Q: The target is the addiction module antidote protein of the HigA family, from the Terrabacteria group, and the binder is a nanobody. Both are numbered sequentially along the chains shown.
Target sequence: MRVPTNRRPPHPGRILRKYFLDNLGIDQQQLANGIGVEYKRINSIVNERRDISEDTALRLAKYFGNTPGFWLNLQSVYNLYKAEQKVREELDKIRTFTVSSCTSEQIESDRITNIDKGDSSILANSPRDD
Starting nanobody: QVQLVESGGGLVQAGGSLRLSCAASGFYFNLYDAHWYRQAPGKEREWVAAITVILNRTHYADSVKGRFTISRDNAKNTVYLQMNSLKPEDTAVYYCNVTDTILYDEPYSYWGQGTQVTVSS

The predicted pose of the binder on its target:
């Protein structure tokens, strides 16, 4: 079975409410206190009015014992769907770059090298800071 | 392209151990529940173990409880089945499965091609 890209994913706030708060018997105030944020932030996320930020993802991951990537990937799936719906007509106008339209490897190499040389020559002389 | 590739099967004597691996690619692995199933010749495929995306909870069929351990490594996009104290009745093709139970109203499943485990007496 394929994962269709045209299916509407849930907002991450619904996942938080259904599978974490409701399933674990945690109310929104308890969560807000537990991760050190205001109730309004949690309420807005759970009511699908606010995105999960990197800060919130880190706090949720620490509290629930999962990873920030879980929360951020949920948000990314939702955001990508919404963005595609808004820009579909413009995306249809974009032609995919092809190597066959630029068959001369030398011409591509010269253009890229000239653009990067102004800034990257300074970085190439710098020692690494690690 | 979603891919699941099982490995680690083989021939082992009763009482031995094997560790199965299932490497995943082409999707957000950390948003999916992972399962192991098995199918012996002439029998229906049966569920063996699961590890959920919600809080990494593990579940086992009664026939393998205490002998098998499921685990996952999200950084490597891999789920494992550690099989200890193997019995001849554990002989089967073992299949990796991932299931989306949280992103959409209808669950989607993806299956690997399987790896043979043979336990001799």
């Amino acid at each position: 079975m394929r994962v269709p890209t045209n299916r509407r994913p849930p907002h991450p706030g619904r996942i938080l409410r259904k599978y974490f708060l409701d399933n674990l018997g945690i109310d929104q105030q308890q969560l807000a206190n537990g991760i050190g944020v205001e109730y309004k932030r949690i309420n807005s996320i759970v009511n699908e009015r606010r995105d999960i930020s990197e800060d919130t993802a880190l706090r949720l991951a620490k509290y629930f014992g999962n990873t920030p990537g879980f929360w951020l990937n949920l948000q990314s799936v939702y955001n990508l769907y919404k963005a595609e719906q808004k820009v579909r007509e413009e995306l249809d106008k974009i032609r995919t770059f092809t190597v066959s339209s630029c068959t001369s490897e030398q011409i591509e190499s010269d253009r890229i090298t000239n653009i990067d040389k102004g800034d990257s020559s300074i970085l190439a002389n710098s020692p690494r800071d690690d | 392209q979603v891919q699941l590739v099982e490995s680690g099967g083989g021939l082992v004597q009763a009482g031995g151990s094997l560790r199965l691996s299932c490497a995943a690619s082409g999707f957000y692995f950390n948003l999916y529940d992972a399962h192991w199933y098995r199918q012996a010749p002439g029998k229906e495929r049966e569920w063996v173990a699961a590890i959920t995306v919600i809080l990494n909870r593990t579940h086992y069929a009664d026939s393998v409880k205490g002998r098998f351990t499921i685990s996952r490594d999200n950084a490597k996009n891999t789920v494992y089945l550690q099989m200890n104290s193997l019995k001849p009745e554990d002989t089967a093709v073992y299949y990796c499965n991932v299931t989306d139970t949280i992103l959409y109203d209808e669950p989607y499943s993806y299956w690997g091609q399987g790896t043979q485990v043979t336990v001799s007496s």
Nobody has measured binding here; every structure and every effect discussed is computed by a structure prediction model. The starting nanobody is the current lead. The first step makes four changes at once: Y28I and L31I in CDR1, I54F in CDR2 and T101Y in CDR3. In what direction, if any, would Y28I/L31I/I54F/T101Y move binding to the target?

A: Downward, by a large predicted margin, so the lead stays as it is. In the lead, the binder's Y28 packs against target N73 and V77, L31 against F70, N73 and L74, and I54 against Y19 and F20, while the backbone of T101 hydrogen-bonds to Y19. With the changes, the model settles on no trustworthy pose, so the new contacts are unknown. Isoleucine at 28 gives up an aromatic ring, which may contribute, but the four changes can't be separated.

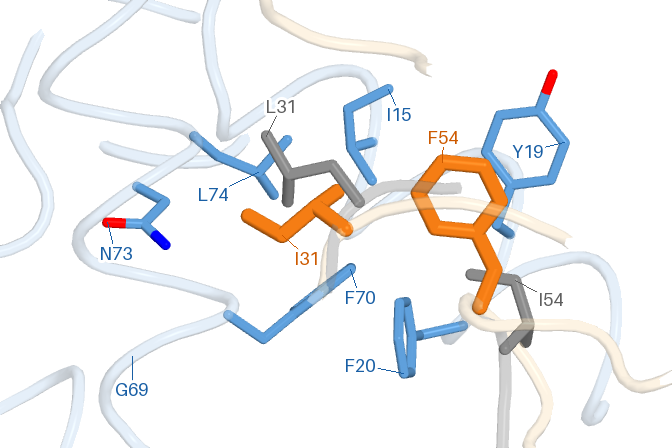
Close-up of I54F and L31I laid onto the earlier design's pose, with the old side chains gray, the new ones orange and target residues including Y19, F20, F70, N73 and L74 blue. Each close-up shows one of several predicted models, with close polar atoms joined by dashes; the text counts only contacts that most of the models share.

Q: The next step stays in CDR2, with V53Y and I54V together. Could V53Y/I54V boost the avidity of the binder for the target?

A: No, the pair is predicted to reduce binding, and by a lot. The binder's V53 packs on target F70, and its neighbour I54 on Y19 and F20. Once again the variant has no reliable modelled pose. Valine is smaller than isoleucine and may fill the space by Y19 and F20 less well, though the bulkier Y53 could equally be at fault. The lead is unchanged.

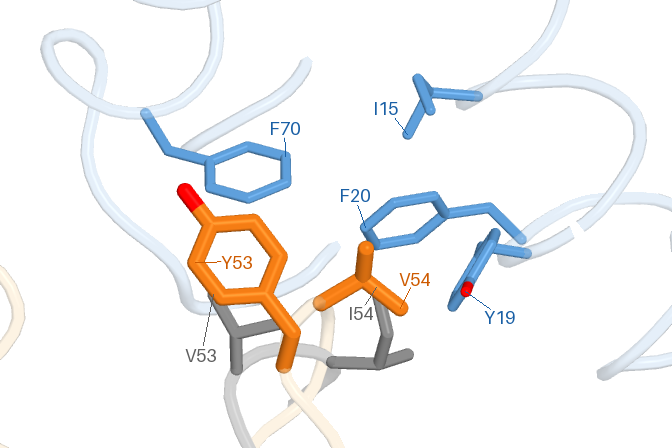
Close-up of I54V and V53Y beside target residues I15, Y19, F20 and F70.

Q: Still in CDR2, suppose someone swapped in T52D/L55F. Would that be an upgrade for binding?

A: Yes, a plain predicted upgrade, and both changes carry forward into the current lead. Position 52 has no steady target contact before or after. At 55, leucine packs on target L24 and F64, while phenylalanine packs on F20 and L24. The pose also shifts, and the binder's Y28 gains a hydrogen bond to target S76. An aromatic side chain plausibly suits the greasy surface around F20, but T52D isn't tested apart from it.

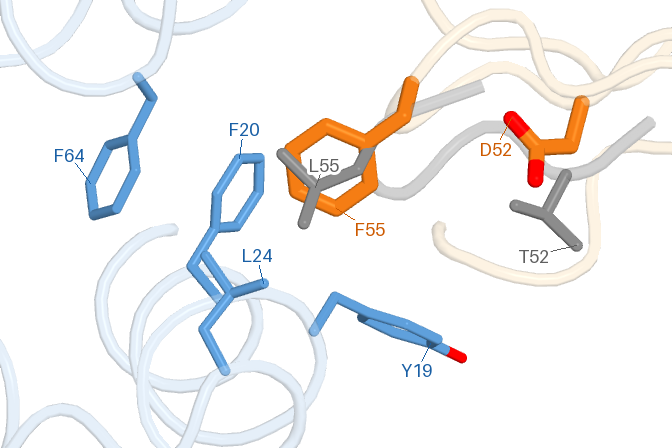
Close-up of L55F and T52D with target residues Y19, F20, L24 and F64.

Q: Now CDR3, near the target's R7: E106D and Y108E. What does E106D/Y108E do to binding?

A: It strengthens binding, the model predicts, by a plain margin, and the pair joins the current lead. Position 106 keeps its backbone hydrogen bond to target R7 with either residue. At 108, tyrosine packs on R7 and hydrogen-bonds to N6; glutamate gives up N6 but still packs on R7 and adds a salt bridge to it. A negative charge facing a positive one is a likely source of the gain, though the two changes arrive together.

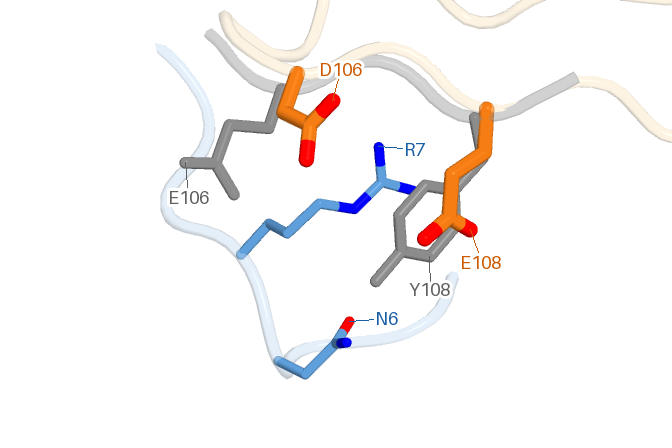
Close-up of Y108E and E106D with target residues N6 and R7.

Q: Two more CDR3 positions come next, T101I and P107K. Is binding lost with T101I/P107K?

A: Yes, binding is predicted to decline sharply, and the lead stands. Yet the residues replaced do little: the binder's T101 makes only slight contact with target Y19, and P107 only slight contact with R7. The variant yields no dependable pose, and the lead's contacts don't explain so large a drop.

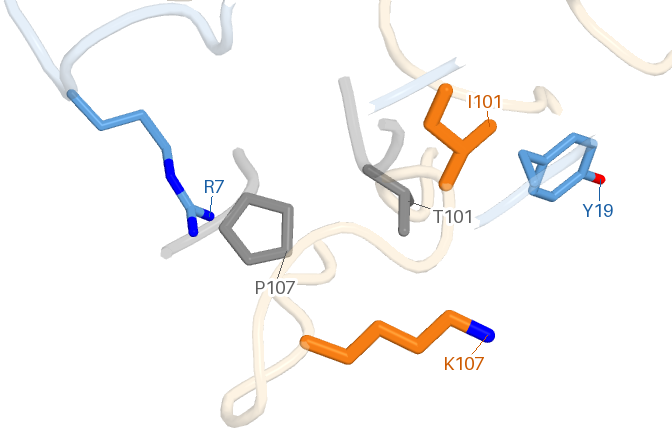
Close-up of T101I and P107K with target residues R7 and Y19.

Q: The next step revisits two positions already changed, with F55W in CDR2 and E108Y in CDR3. Gain, loss or no change from F55W/E108Y?

A: No change to speak of, by the prediction, so neither is carried forward. W55 packs on the same target residues as F55, F20 and L24, which fits one aromatic standing in for another. Y108 loses E108's salt bridge and keeps only light contact with R7. That loss may be offset elsewhere, or may simply cost little here.

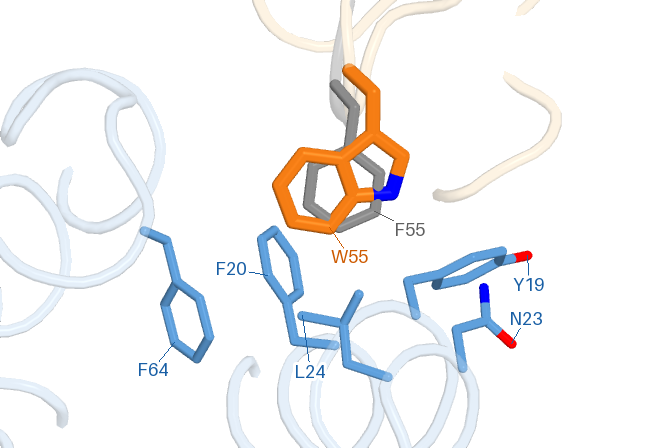
Close-up of F55W with target residues Y19, F20, N23, L24 and F64.

Q: This step pairs I54P in CDR2 with L103R in CDR3. In what direction, if any, would I54P/L103R move binding to the target?

A: Downward, with a large predicted loss; the lead holds. The binder's I54 packs on target Y19, F20 and F70, and L103 lightly touches R8, P9, P10 and L74. No credible pose emerges for the variant. An arginine at 103 would bring positive charge close to the target's R8, which may repel it, but I54P could matter as much.

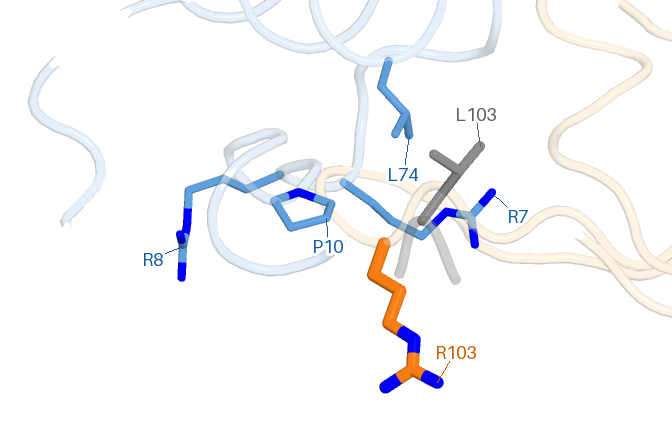
Close-up of L103R laid onto the earlier design's pose, with target residues R7, R8, P10 and L74.

Q: Four changes now: Y28Q, L31F and Y32N in CDR1, and P107K in CDR3. Could Y28Q/L31F/Y32N/P107K boost the avidity of the binder for the target?

A: No, the set is predicted to reduce binding, again heavily, and the lead is kept. Y28 has much to lose: it packs on target M1, N73, S76 and V77, and hydrogen-bonds to S76 and to the backbone of M1. L31 packs on F70, N73 and L74, while Y32 and P107 only graze V3 and R7. The model can't place the variant with confidence. Glutamine has no aromatic ring to replace tyrosine's, a plausible part of the loss among four changes.

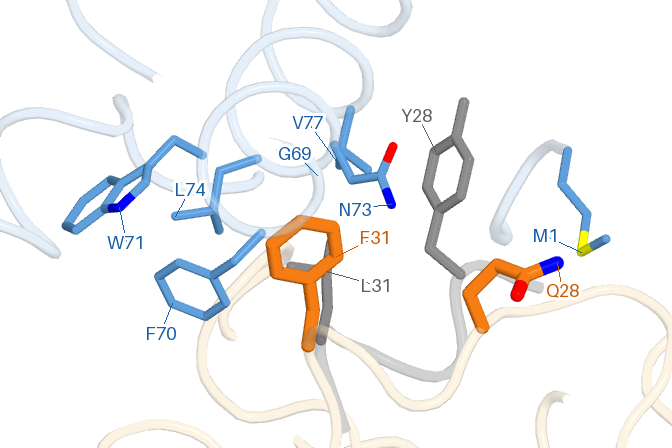
Close-up of L31F and Y28Q laid onto the earlier design's pose, with target residues including M1, F70, N73, L74 and V77.

Q: Another four, spread over all three loops: L31N, F55M, Y104T and Y110R. Suppose someone swapped in L31N/F55M/Y104T/Y110R. Would that be an upgrade for binding?

A: No, a severe downgrade in the prediction, and the lead remains. Three of the binder residues replaced are well used: L31 packs on target F70, N73 and L74, F55 on F20 and L24, and Y104 on R7, R8 and P9. Y110 merely brushes R7. The variant's pose is too uncertain to read. Polar asparagine is a poor match for the greasy surface at F70 and L74, but no single change can be blamed.

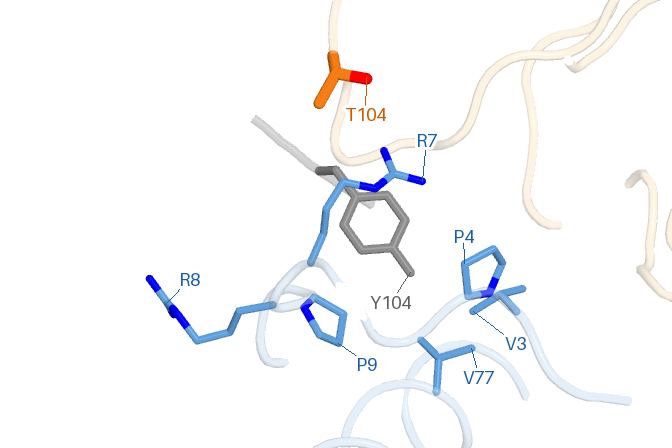
Close-up of Y104T laid onto the earlier design's pose, with target residues V3, P4, R7, R8, P9 and V77.

Q: T101I and P107K return here, this time accompanied by F29L in CDR1 and Y110W in CDR3. What does F29L/T101I/P107K/Y110W do to binding?

A: It strengthens binding, by a plain predicted margin, and all four become part of the current lead. The backbone of I101 now hydrogen-bonds to target Y19, I102 packs on I15 and L103 on P10. Around R7, D106 trades a backbone hydrogen bond for a salt bridge, while D100's salt bridge and E108's packing disappear. L29, K107 and W110 have no steady target contact. On this same lead, T101I/P107K alone is predicted to fail, so F29L, Y110W or both must make the difference, though the contacts don't show how.

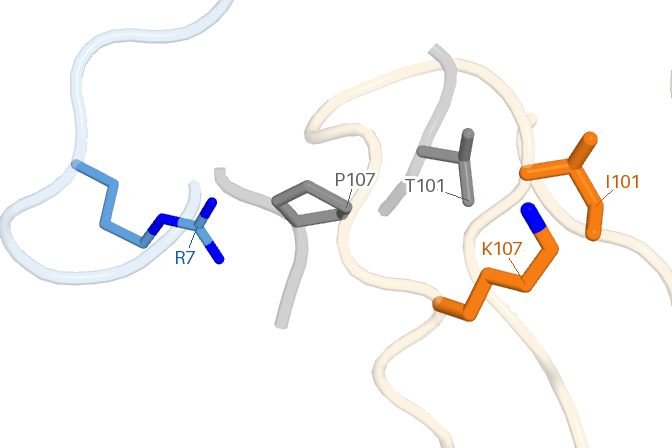
Close-up of T101I and P107K with target residue R7.

Q: Next come Y104H and D106E, both in CDR3. Is binding lost with Y104H/D106E?

A: No, it's preserved, at about the same predicted level, and the lead isn't replaced. Y104 packs on target P4, R7, R8 and P9 and hydrogen-bonds to the backbone of R7. H104 packs only on R7, but hydrogen-bonds to R7 and to the backbone of R8. E106 has light contact with R7 in place of D106's salt bridge. The pose shifts, and histidine's own polar contacts may make up for the lost packing.

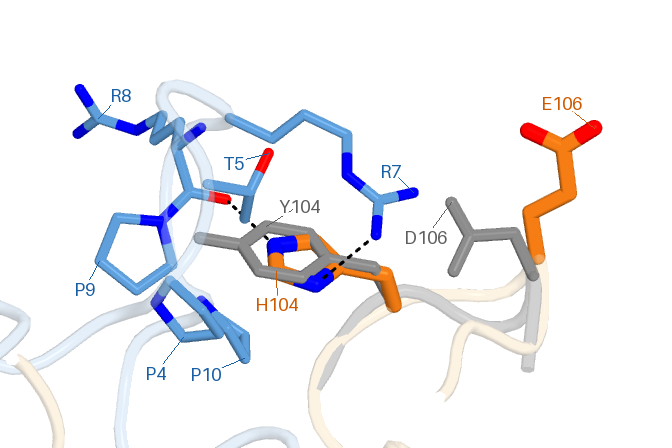
Close-up of Y104H and D106E with target residues including P4, R7, R8 and P9.

Q: The following step joins F27Y, at the edge of CDR1, to E108N in CDR3. Gain, loss or no change from F27Y/E108N?

A: Loss, and a large one in the model, so the lead stays. The binder's F27 lightly touches target M1 and R2; Y27 has no steady contact. E108 gives up its salt bridge with R7, since asparagine carries no charge, and N108 touches nothing steadily. The pose also moves. Losing that salt bridge can't be the whole story, because E108Y loses it too, alongside F55W, and binding is predicted to hold level.

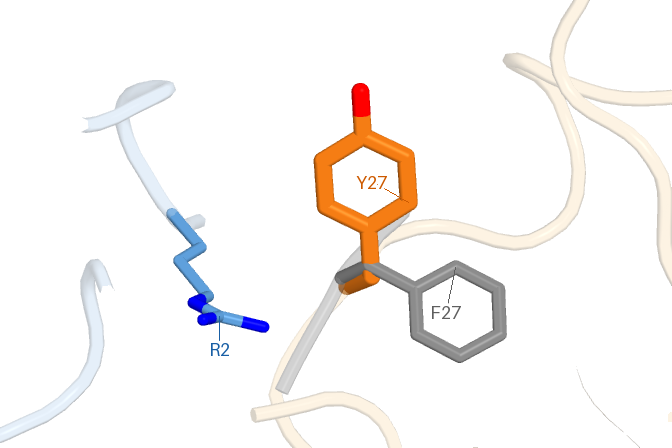
Close-up of F27Y, with the old binder laid onto the new pose, and target residue R2.

Q: V53L in CDR2 now goes with I101T in CDR3, which restores the original threonine. In what direction, if any, would V53L/I101T move binding to the target?

A: Downward, by a plain rather than drastic predicted margin, and the lead is retained. On paper little is lost: L53 packs on target F70, where V53 only brushes it, and the backbone hydrogen bond from 101 to Y19 survives. The pose shifts, but the listed contacts don't explain the decline.

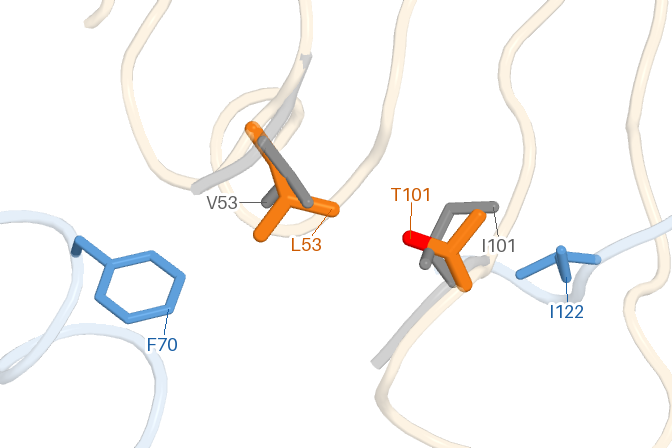
Close-up of I101T and V53L, with the old binder laid onto the new pose, and target residues F70 and I122.

Q: This step takes F55G in CDR2 together with W110Y in CDR3. Could F55G/W110Y boost the avidity of the binder for the target?

A: No, the pair is predicted to reduce binding, by a wide margin, and the lead is untouched. F55 packs on target F20 and L24, whereas W110 has no steady contact to lose. The variant gets no firm pose. Glycine has no side chain to cover F20 and L24, which probably hurts, although W110Y isn't tested separately.

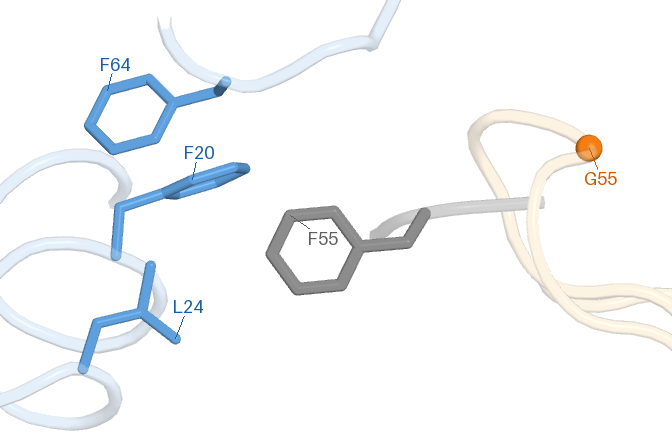
Close-up of F55G laid onto the earlier design's pose, with target residues F20, L24 and F64.

Q: Now L31H in CDR1 and I54L in CDR2. Suppose someone swapped in L31H/I54L. Would that be an upgrade for binding?

A: No, a steep predicted downgrade; the lead continues. The binder's L31 packs on target F70, N73, L74 and V77, and I54 on Y19 and F20. The model offers no pose worth trusting for the replacements. Histidine is more polar than leucine and may sit badly on this greasy patch, but I54L shares the blame until tested alone.

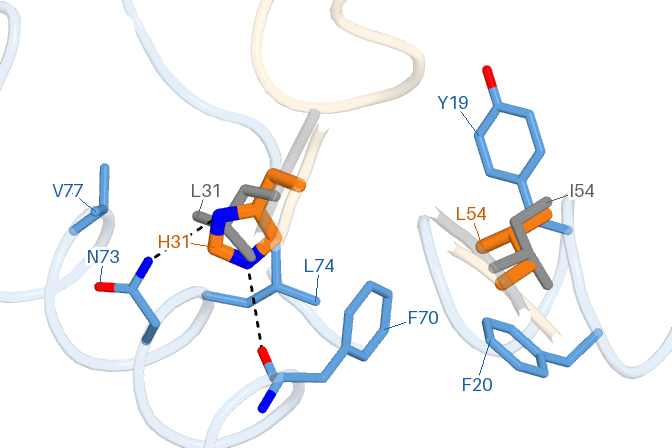
Close-up of L31H and I54L with target residues Y19, F20, F70, N73, L74 and V77.

Q: N30E in CDR1 is combined with I102N in CDR3. What does N30E/I102N do to binding?

A: It weakens binding greatly, the model predicts, and the lead doesn't change. E30 keeps the hydrogen bond to target N73 and adds one to the backbone of F70. N102, however, loses I102's packing on I15, Y19 and F70, keeping slight contact with R7 and Y19. D106 gains a backbone hydrogen bond to R7 as the pose shifts. A polar asparagine where a greasy side chain was packed is the likelier problem, though not an isolated one.

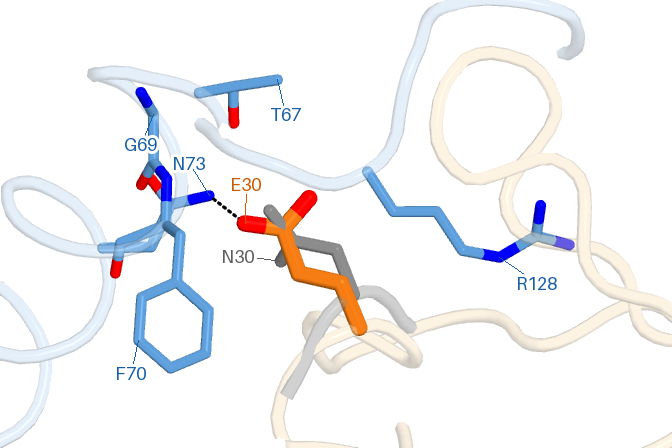
Close-up of N30E with target residues T67, G69, F70, N73 and R128.

Q: The next step touches all three loops: Y28F, I54F, I102Y and D106E. Is binding lost with Y28F/I54F/I102Y/D106E?

A: Yes, binding is predicted to decline badly, and the lead survives. F28 packs only on target V77, losing N73, P127 and the hydrogen bond to S76, as phenylalanine has no hydroxyl. F54 keeps Y19 and F20 and adds F70. Y102 swaps I15, Y19 and F70 for P10, and E106 loses the salt bridge with R7. In the shifted pose, F55 loses L24, Y104 loses P9, and L103 moves from P10 to Y19. The shares of blame stay unknown.

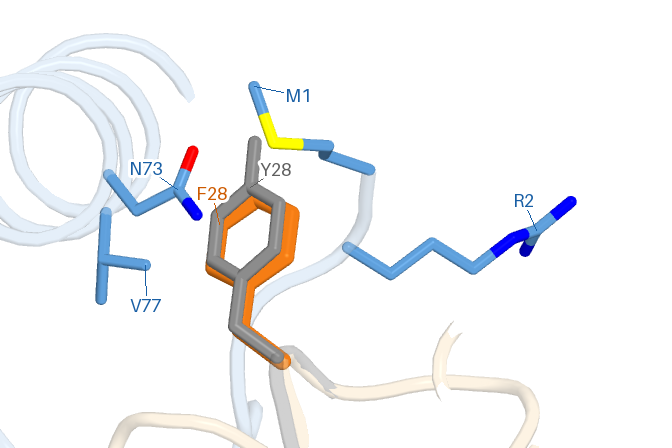
Close-up of Y28F, with the old binder laid onto the new pose, and target residues M1, R2, N73 and V77.

Q: Which design finishes as the overall best, and what does this target want from a binder?

A: The best is the lead formed by F29L/T101I/P107K/Y110W on top of T52D/L55F and E106D/Y108E, and its binding is predicted to be far better than the start's.
Final nanobody: QVQLVESGGGLVQAGGSLRLSCAASGFYLNLYDAHWYRQAPGKEREWVAAIDVIFNRTHYADSVKGRFTISRDNAKNTVYLQMNSLKPEDTAVYYCNVTDIILYDDKESWWGQGTQVTVSS

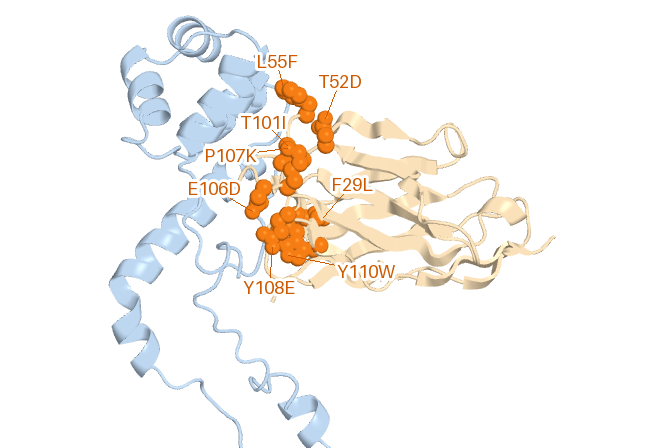
The whole final complex, with the target pale blue, the binder pale orange and the side chains that differ from the start shown as orange spheres.

The predictions favor a greasy core with charged and polar contacts around it. At binder position 28, they favor tyrosine, whose ring packs on target N73, V77 and P127 while it hydrogen-bonds to S76. Leucine at 31 and isoleucine at 54 and 102 cover the patch running from I15, Y19 and F20 to F70 and L74. Every replacement tried at these four positions is predicted to lose, though always in company. Position 55 favors a large aromatic: phenylalanine arrives with a predicted gain, tryptophan holds level, and the combinations with methionine or glycine fail.

Near target R7, acids at 106 and 108 look useful, but not strictly required, since E108Y comes through level in its pair. Position 104 accepts tyrosine or histidine, while the set containing threonine fails. D105, never varied, forms a salt bridge with target K18.

What to avoid, with the doubt that shared changes bring, is polar residues at 31 or 102, a lost side chain at 55, and arginine at 103, close to the target's own arginines. T101I/P107K adds a caution: the pair is predicted to fail alone and succeed in company, so a change is best judged in the background that will carry it.